The target is a bacterial SRPBCC family protein: MAKSYYSTVFEQSAEQVWAVIRDFNSYPVWFEGVSESHIKDGKAGDAVGAIRDVRLGETDVHHIQRLLAHSDIERAYTYEFCEPFPYPTRNCQMTLCVTPIIDGKRAFVEWWVTFDCEPAEYEHWTHYFAHNVYAKGLESLRSYLESKYPSEQK

The starting design is a 63-residue minibinder: GIDYWALITLDEVEEYAREQGISADELYQILLALNGNEEAARRLTPRKREIAEKLKAILEARA

A model of the two together, with the target as the first chain:
């Protein structure tokens, strides 16, 4: 089992960050690389078992994902890929988590995946998820949050 | 079979996708199809199937 991980600090509060990302269907609002997201069967974006169909950019590429766990208390949710799996990885469980920094003004956000793959591909996928997906996604979120909740920069 | 993922780097994925006028995500879909995923292969457009055949030949020449 392998893990890929990325984290960063936001100048907005954990409540502000979580309010945006807690909805499993919110990617098109803040994740620049996602053009559309639709949850099947009318389920809410915090309902365990919800399945989202995510369209990547202006393409015909879709990722289908299922919500496995959601906690407003912990400010975290966990999800998995459904078939067709987008990468040659198995047992992917992805988590987004928001933790308030003690000053009450900032937030620590983590995004990671646990997965299995061919041992020779471990470093490739570990790097890809952290840098090509999570780092880019969280920088996109930063831009959105700064436009919506301007912070006091020092 | 051949593991096409092992024959191409992330930088090469970005470069080849740019050359073909498709996104990196579309090229990952193609690589998934080349590695035997039947659903990914079924979803390829005719243009992407053409790109897949060219890429397959290029990568097999490296093996």
């Amino acid at each position: 089992m392998a893990k890929s991980y990325y984290s960063t600090v936001f100048e907005q509060s954990a409540e502000q960050v979580w309010a945006v990302i807690r909805d499993f269907n919110s990617y098109p609002v803040w994740f620049e690389g996602v053009s559309e997201s639709h949850i099947k069967d009318g389920k809410a974006g915090d309902a365990v078992g919800a399945i989202r169909d995510v369209r990547l950019g202006e393409t015909d590429v879709h990722h289908i994902q299922r919500l496995l766990a959601h906690s407003d208390i912990e400010r975290a949710y966990t999800y998995e890929f459904c078939e067709p799996f987008p990468y040659p990885t198995r047992n992917c469980q992805m988590t987004l988590c928001v933790t308030p920094i003690i000053d009450g003004k900032r937030a620590f956000v983590e995004w990671w995946v646990t997965f299995d793959c061919e041992p020779a591909e471990y470093e490739h996928w570990t790097h890809y998820f952290a840098h090509n997906v999570y780092a880019k996604g969280l920088e996109s979120l930063r831009s959105y949050l700064e436009s919506k909740y301007p912070s006091e920069q020092k | 079979g051949i593991d096409y993922w092992a024959l191409i780097t992330l930088d090469e994925v970005e470069e080849y996708a740019r050359e073909q006028g498709i996104s990196a995500d579309e090229l990952y879909q193609i690589l998934l199809a080349l590695n035997g995923n039947e659903e990914a292969a079924r979803r390829l457009t005719p243009r992407k199937r053409e790109i897949a055949e060219k890429l397959k030949a290029i990568l097999e020449a490296r093996a």

The site spans several parts of the target. One loop carries the ring-shaped side chains of P84, F85, P86, Y87 and P88. A helical stretch includes E121, H124, W125, Y128, N132 and K136, while strand residue L56 leads into a loop with T59, D60 and V61.

All structures and outcomes here are computed rather than measured, and real binding may differ. Each variant mutates the binder, starting from the best design so far, and is compared with that design.

The first variant is W5->Y + L10->P, in the binder's opening loop and helix 1. The starting design has no reliable placement on the target, so the old contacts are unknown. The pair is classed as affinity-enhancing in the prediction, and both mutations carry forward. Y5 now rests on target P88, and P10 on target E121, H124 and W125. Proline and aromatic rings often stack well, which may help at both positions, though neither mutation can be credited alone.

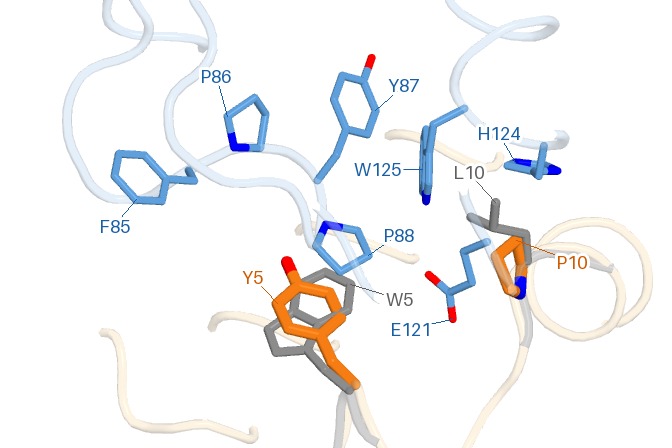
W5->Y + L10->P near target P88, E121, H124 and W125, with old side chains in gray, new ones in orange and target residues in blue. Each close-up shows one of several predicted models, with close polar atoms joined by dashes; the description keeps to bonds found in a majority of the models.

P10->L + E26->W restores the leucine and changes a helix 2 glutamate that lies against target T59 and V61, near the like-charged D60. After these mutations, the binder is predicted to hold on far more loosely, so they are dropped. It has no clear placement, perhaps because the proline's fit is lost or the tryptophan is too bulky.

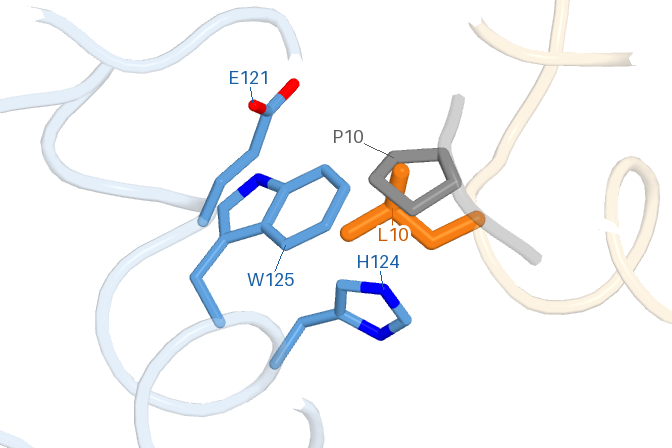
P10->L beside target E121, H124 and W125.

In E14->Y + R43->Y, the helix 1 glutamate grazes target H124 and Y128, and the helix 3 arginine leans on and hydrogen-bonds to target H62. This variant is expected to leave the binder much less able to bind. No new contacts can be trusted, but either ring may fit poorly where a flexible, charged side chain sat.

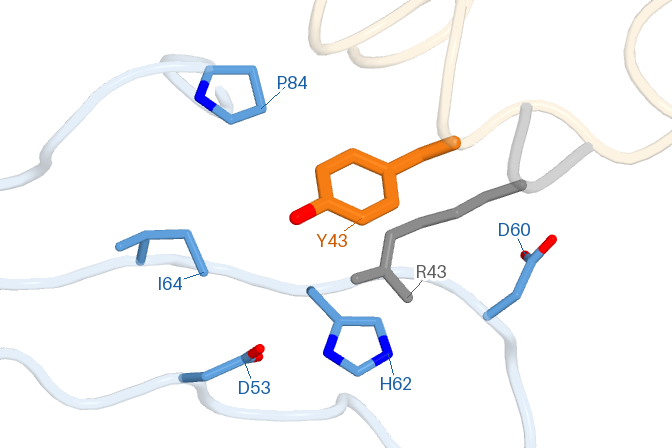
R43->Y with target D53, D60 and H62.

N37->L + L44->Y alters two binder loop residues, the first resting on target P84 and the second just reaching target D60. In silico, the pair should sharply lower affinity. Such modest contacts do not explain so large a loss.

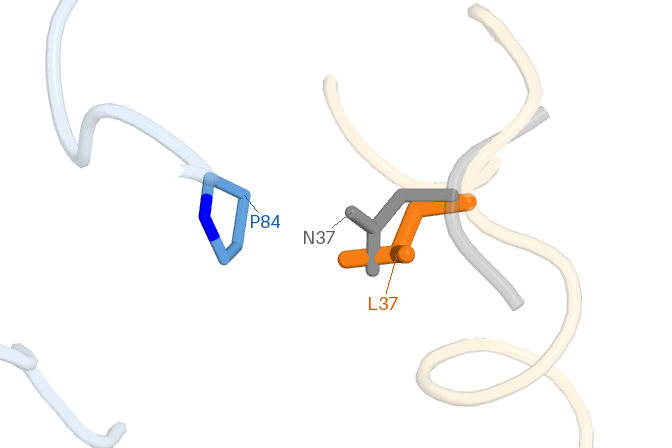
N37->L next to target P84.

E14->L puts a hydrophobic side chain where the glutamate brushes target H124 and Y128. The prediction flags a large affinity loss, with no dependable binding position. Since the old contact is so light, the charge or polarity may matter more than the packing.

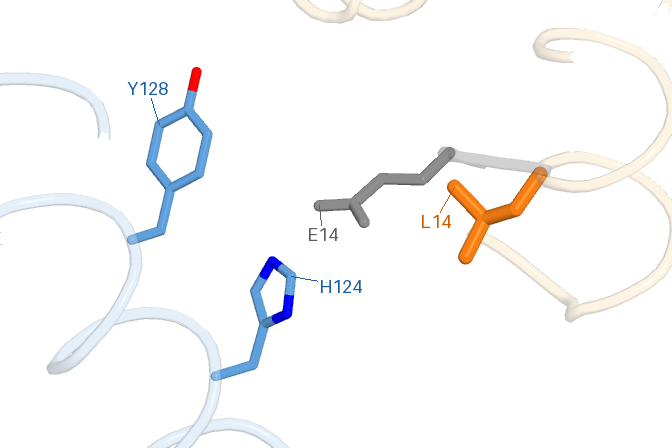
E14->L near target H124 and Y128.

P10->V + Y28->T changes two residues that share target W125. The proline also meets target E121 and H124, and the helix 2 tyrosine meets target Y87 and P88. The computed classification is strongly affinity-reducing. Small branched side chains may cover this ring-rich patch poorly, though the two effects cannot be separated.

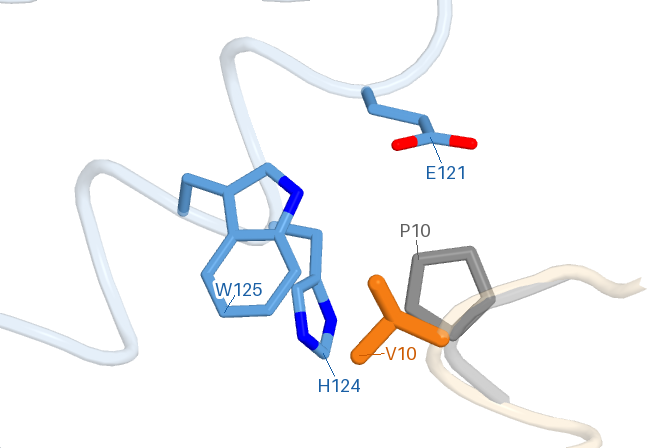
P10->V with target E121, H124 and W125.

Y28->I + R43->N replaces that same tyrosine and the arginine bonded to target H62. With both in place, the modelled hold on the target is far looser. Isoleucine is hydrophobic but lacks a flat ring, and asparagine lacks arginine's reach, so either could be responsible.

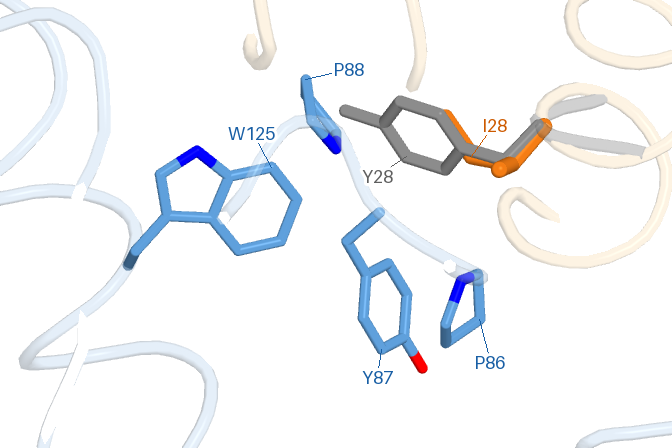
Y28->I beside target Y87, P88 and W125.

Y5->F + E26->M removes the hydroxyl from the tyrosine on target P88 and the charge from the glutamate near target D60. The binder is predicted to be much less able to bind. Any relief from charge repulsion is apparently outweighed, but which mutation does the damage is unclear.

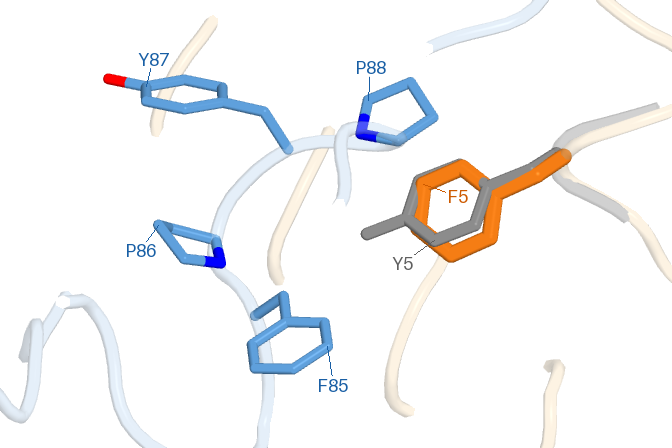
Y5->F at the target loop from F85 to P88.

E26->D shortens the side chain lying on target T59 and V61 by one carbon. By computation, this should lower affinity, and the binder's placement becomes uncertain. The charge is unchanged, so lost reach or aspartate's weaker preference for helices is a plausible cause.

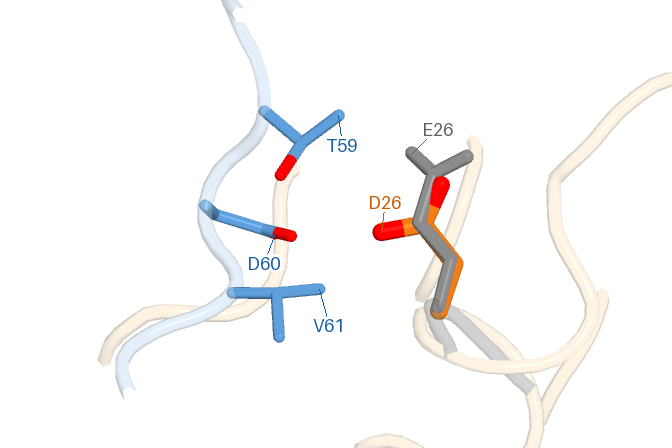
E26->D alongside target T59, D60 and V61.

Y5->E exchanges the ring on target P88 for an acid. It is flagged for a large predicted drop in affinity. A charged, flexible side chain is probably a poor substitute for an aromatic face against proline.

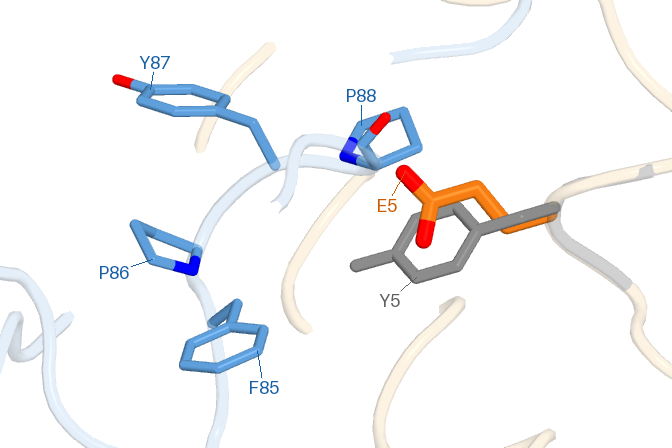
Y5->E near target F85, P86, Y87 and P88.

E14->I + E26->H replaces two glutamates, one skimming target H124 and Y128, the other against target T59 and V61. The prediction classes the pair as strongly affinity-reducing. The isoleucine may share leucine's problem at position 14, although the histidine could also contribute.

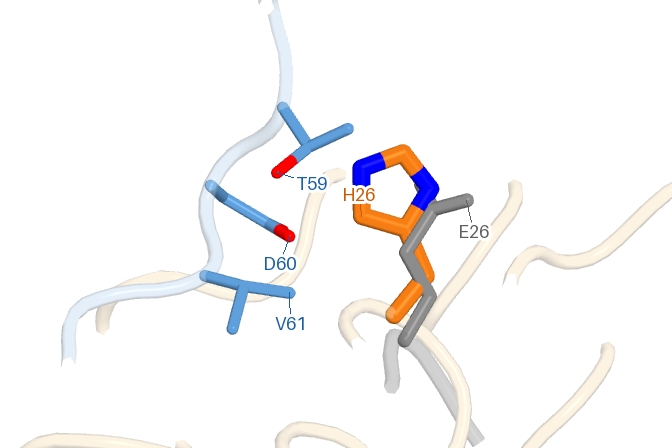
E26->H with target T59, D60 and V61.

D25->K + Q29->F falls in helix 2. The aspartate touches target L56 and hydrogen-bonds to target Y87 and Y128, while the glutamine rests on target V61. After the change, the binder is expected to grip far more weakly. Lysine cannot accept hydrogen bonds as aspartate does, which is one possible reason, and the phenylalanine's share is unknown.

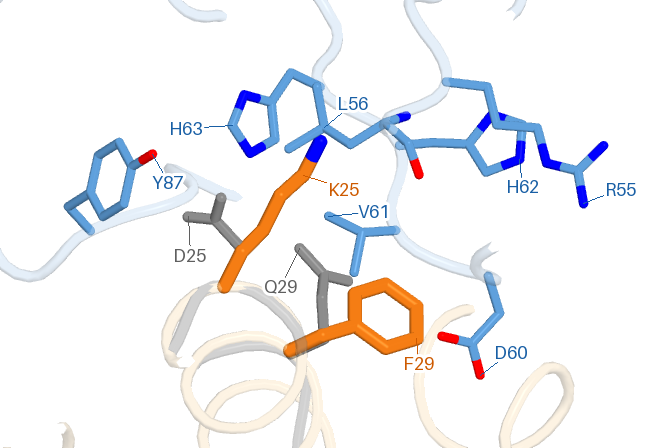
D25->K + Q29->F near target L56, V61 and Y87.

P10->Q + L44->N puts polar amides in place of the proline on target E121, H124 and W125 and the leucine at the edge of target D60. This should leave the modelled binder far less able to bind. The proline has more contact to lose, making it the likelier cause, though unproven.

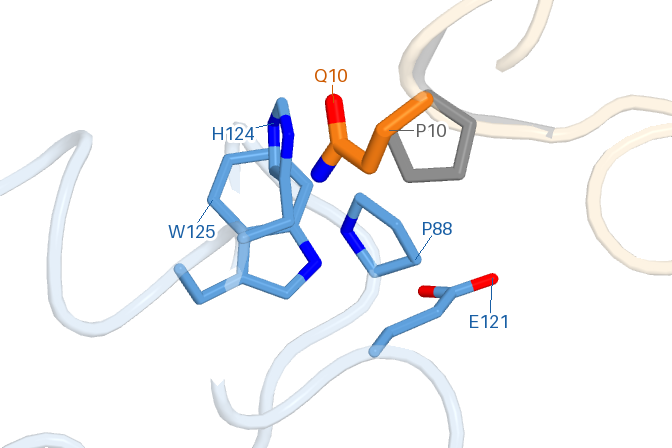
P10->Q beside target E121, H124 and W125.

D25->R reverses the charge of the aspartate that meets target L56, Y87 and Y128. In silico, affinity should fall steeply. This isolates position 25 as sensitive, and suggests that a long, positive side chain does not suit the space.

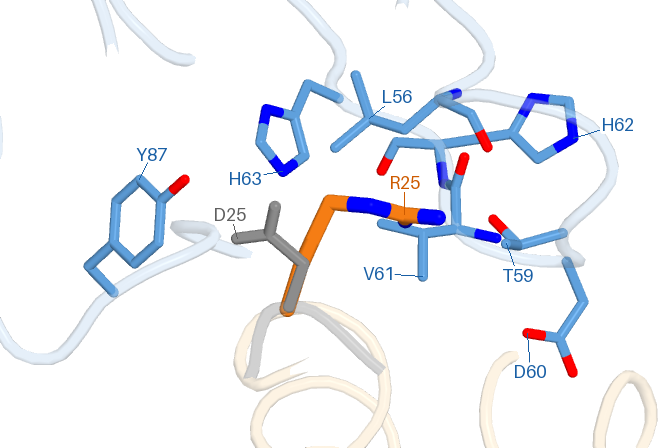
D25->R among target L56, V61, H63 and Y87.

Y5->I + P10->K replaces the rings that sit on target P88 and on target E121, H124 and W125. The flag here is a large predicted affinity loss. Lysine could in principle pair with target E121, but the lost ring packing probably counts for more.

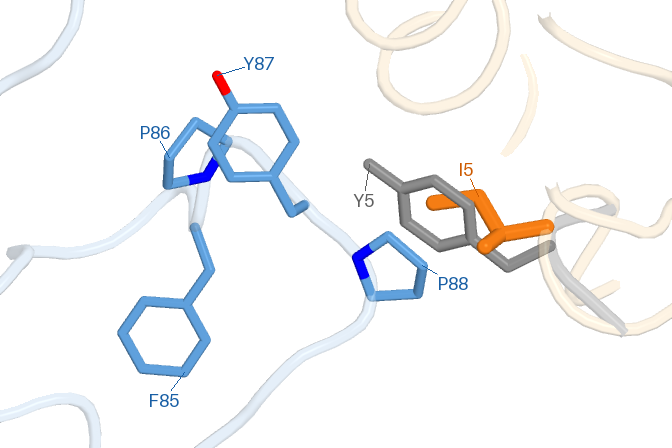
Y5->I with target F85, P86, Y87 and P88.

D25->I + T45->Q changes the aspartate bonded to target Y87 and Y128, plus a loop threonine in slight contact with target D60. The computed verdict is strongly affinity-reducing. Isoleucine's side chain cannot hydrogen-bond, which fits a preference for aspartate at 25, though the glutamine may play a part.

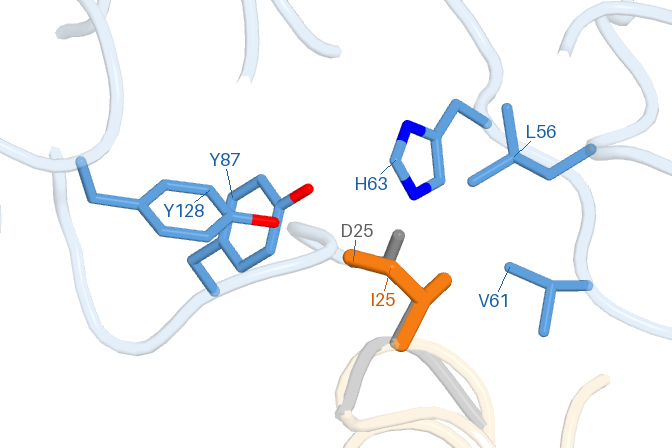
D25->I near target L56, Y87 and Y128.

E14->L + R43->N combines two earlier mutations, at residues that graze target H124 and Y128 and bond to target H62, respectively. Afterward, the predicted hold is much looser. E14->L causes a large loss by itself, so this says little about position 43.

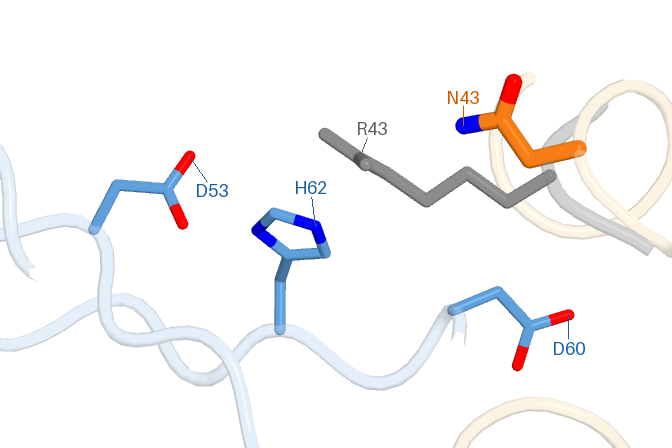
R43->N beside target D53, D60 and H62.

E14->D shortens the glutamate that lightly touches target H124 and Y128, keeping its charge. The variant is predicted to be far better able to bind, and becomes the best design so far. D14 hydrogen-bonds to target N132 and forms a salt bridge with target K136. The whole binder shifts: its D3 and Y5 now touch target E121, despite D3's like charge. Its P10 leaves target E121 and W125, and its D25 loses the hydrogen bond to target Y87. A short acid seems to anchor helix 1 well enough to outweigh those losses, using a charge that leucine, isoleucine and tyrosine lack.

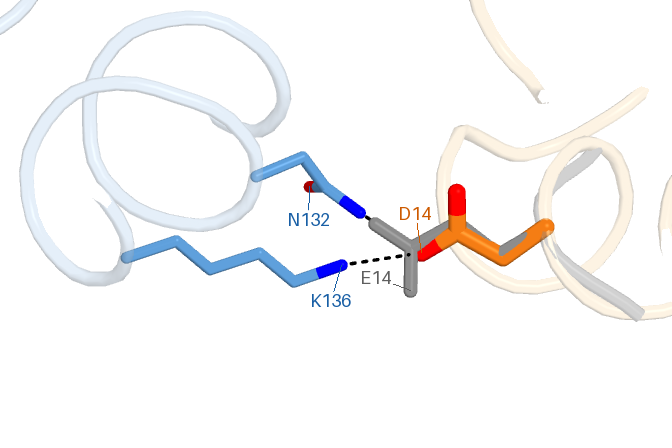
E14->D with target N132 and K136.

L32->Y, built on that design, enlarges a helix 2 leucine lying against target P86 and Y87. In silico, it should leave affinity about the same, so the leucine stays. The tyrosine keeps those contacts, reaches target P88 and hydrogen-bonds to the backbone of target Y87. The cost of burying a polar hydroxyl may cancel the gain.

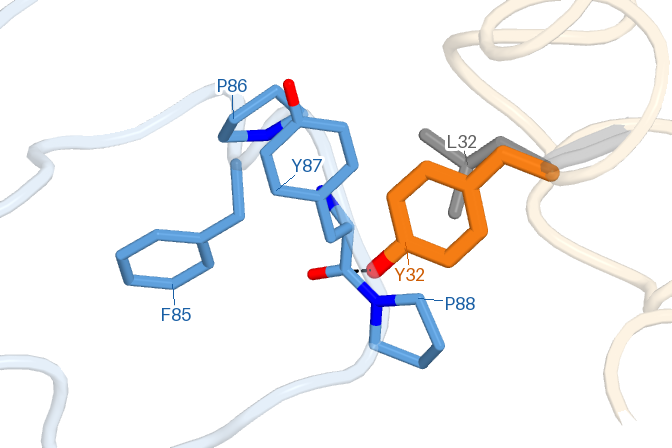
L32->Y at target F85, P86, Y87 and P88.

The best design overall carries W5->Y + L10->P + E14->D, and is predicted to bind far better than the start, with a confidently modelled interface: GIDYYALITPDEVDEYAREQGISADELYQILLALNGNEEAARRLTPRKREIAEKLKAILEARA

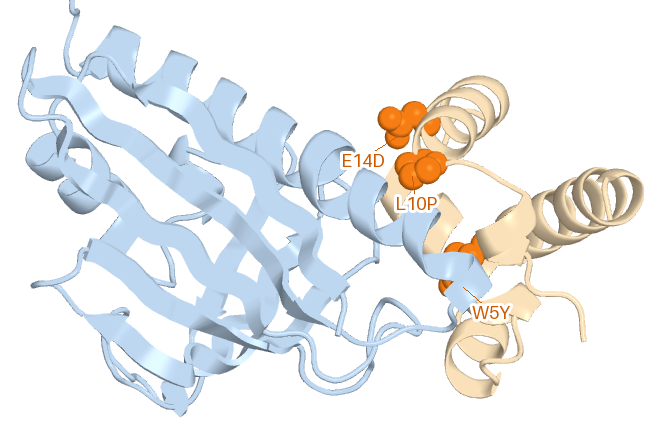
The final complex, with the target in pale blue, the binder in pale orange and side chains that differ from the start as orange spheres.

The predictions favor a binder that meets this target's rings with rings of its own. Binder Y5 lies on target P88, E121 and W125, binder P10 on target H124, H127 and Y128, and binder Y28 on target Y87, H124, W125 and Y128. Every variant that replaces one of them fares far worse, though only position 5 is tested alone. Target H124 also hydrogen-bonds to binder Y28 and to the backbone of binder Y5 and I8. At binder position 32, leucine is enough, and tyrosine's extra contacts bring no clear benefit.

They also favor acids of the right length. The binder does best with aspartate at 14, facing target N132 and K136, but prefers glutamate to aspartate at 26, even with target D60 nearby. Aspartate is also favored at 25, against target L56 and V61. Binder D11 and K48 add polar links to target N132 and D60, respectively, though neither is tested. The clearest things to avoid, each supported by a single mutation, are glutamate at 5, leucine at 14, arginine at 25 and a shortened acid at 26.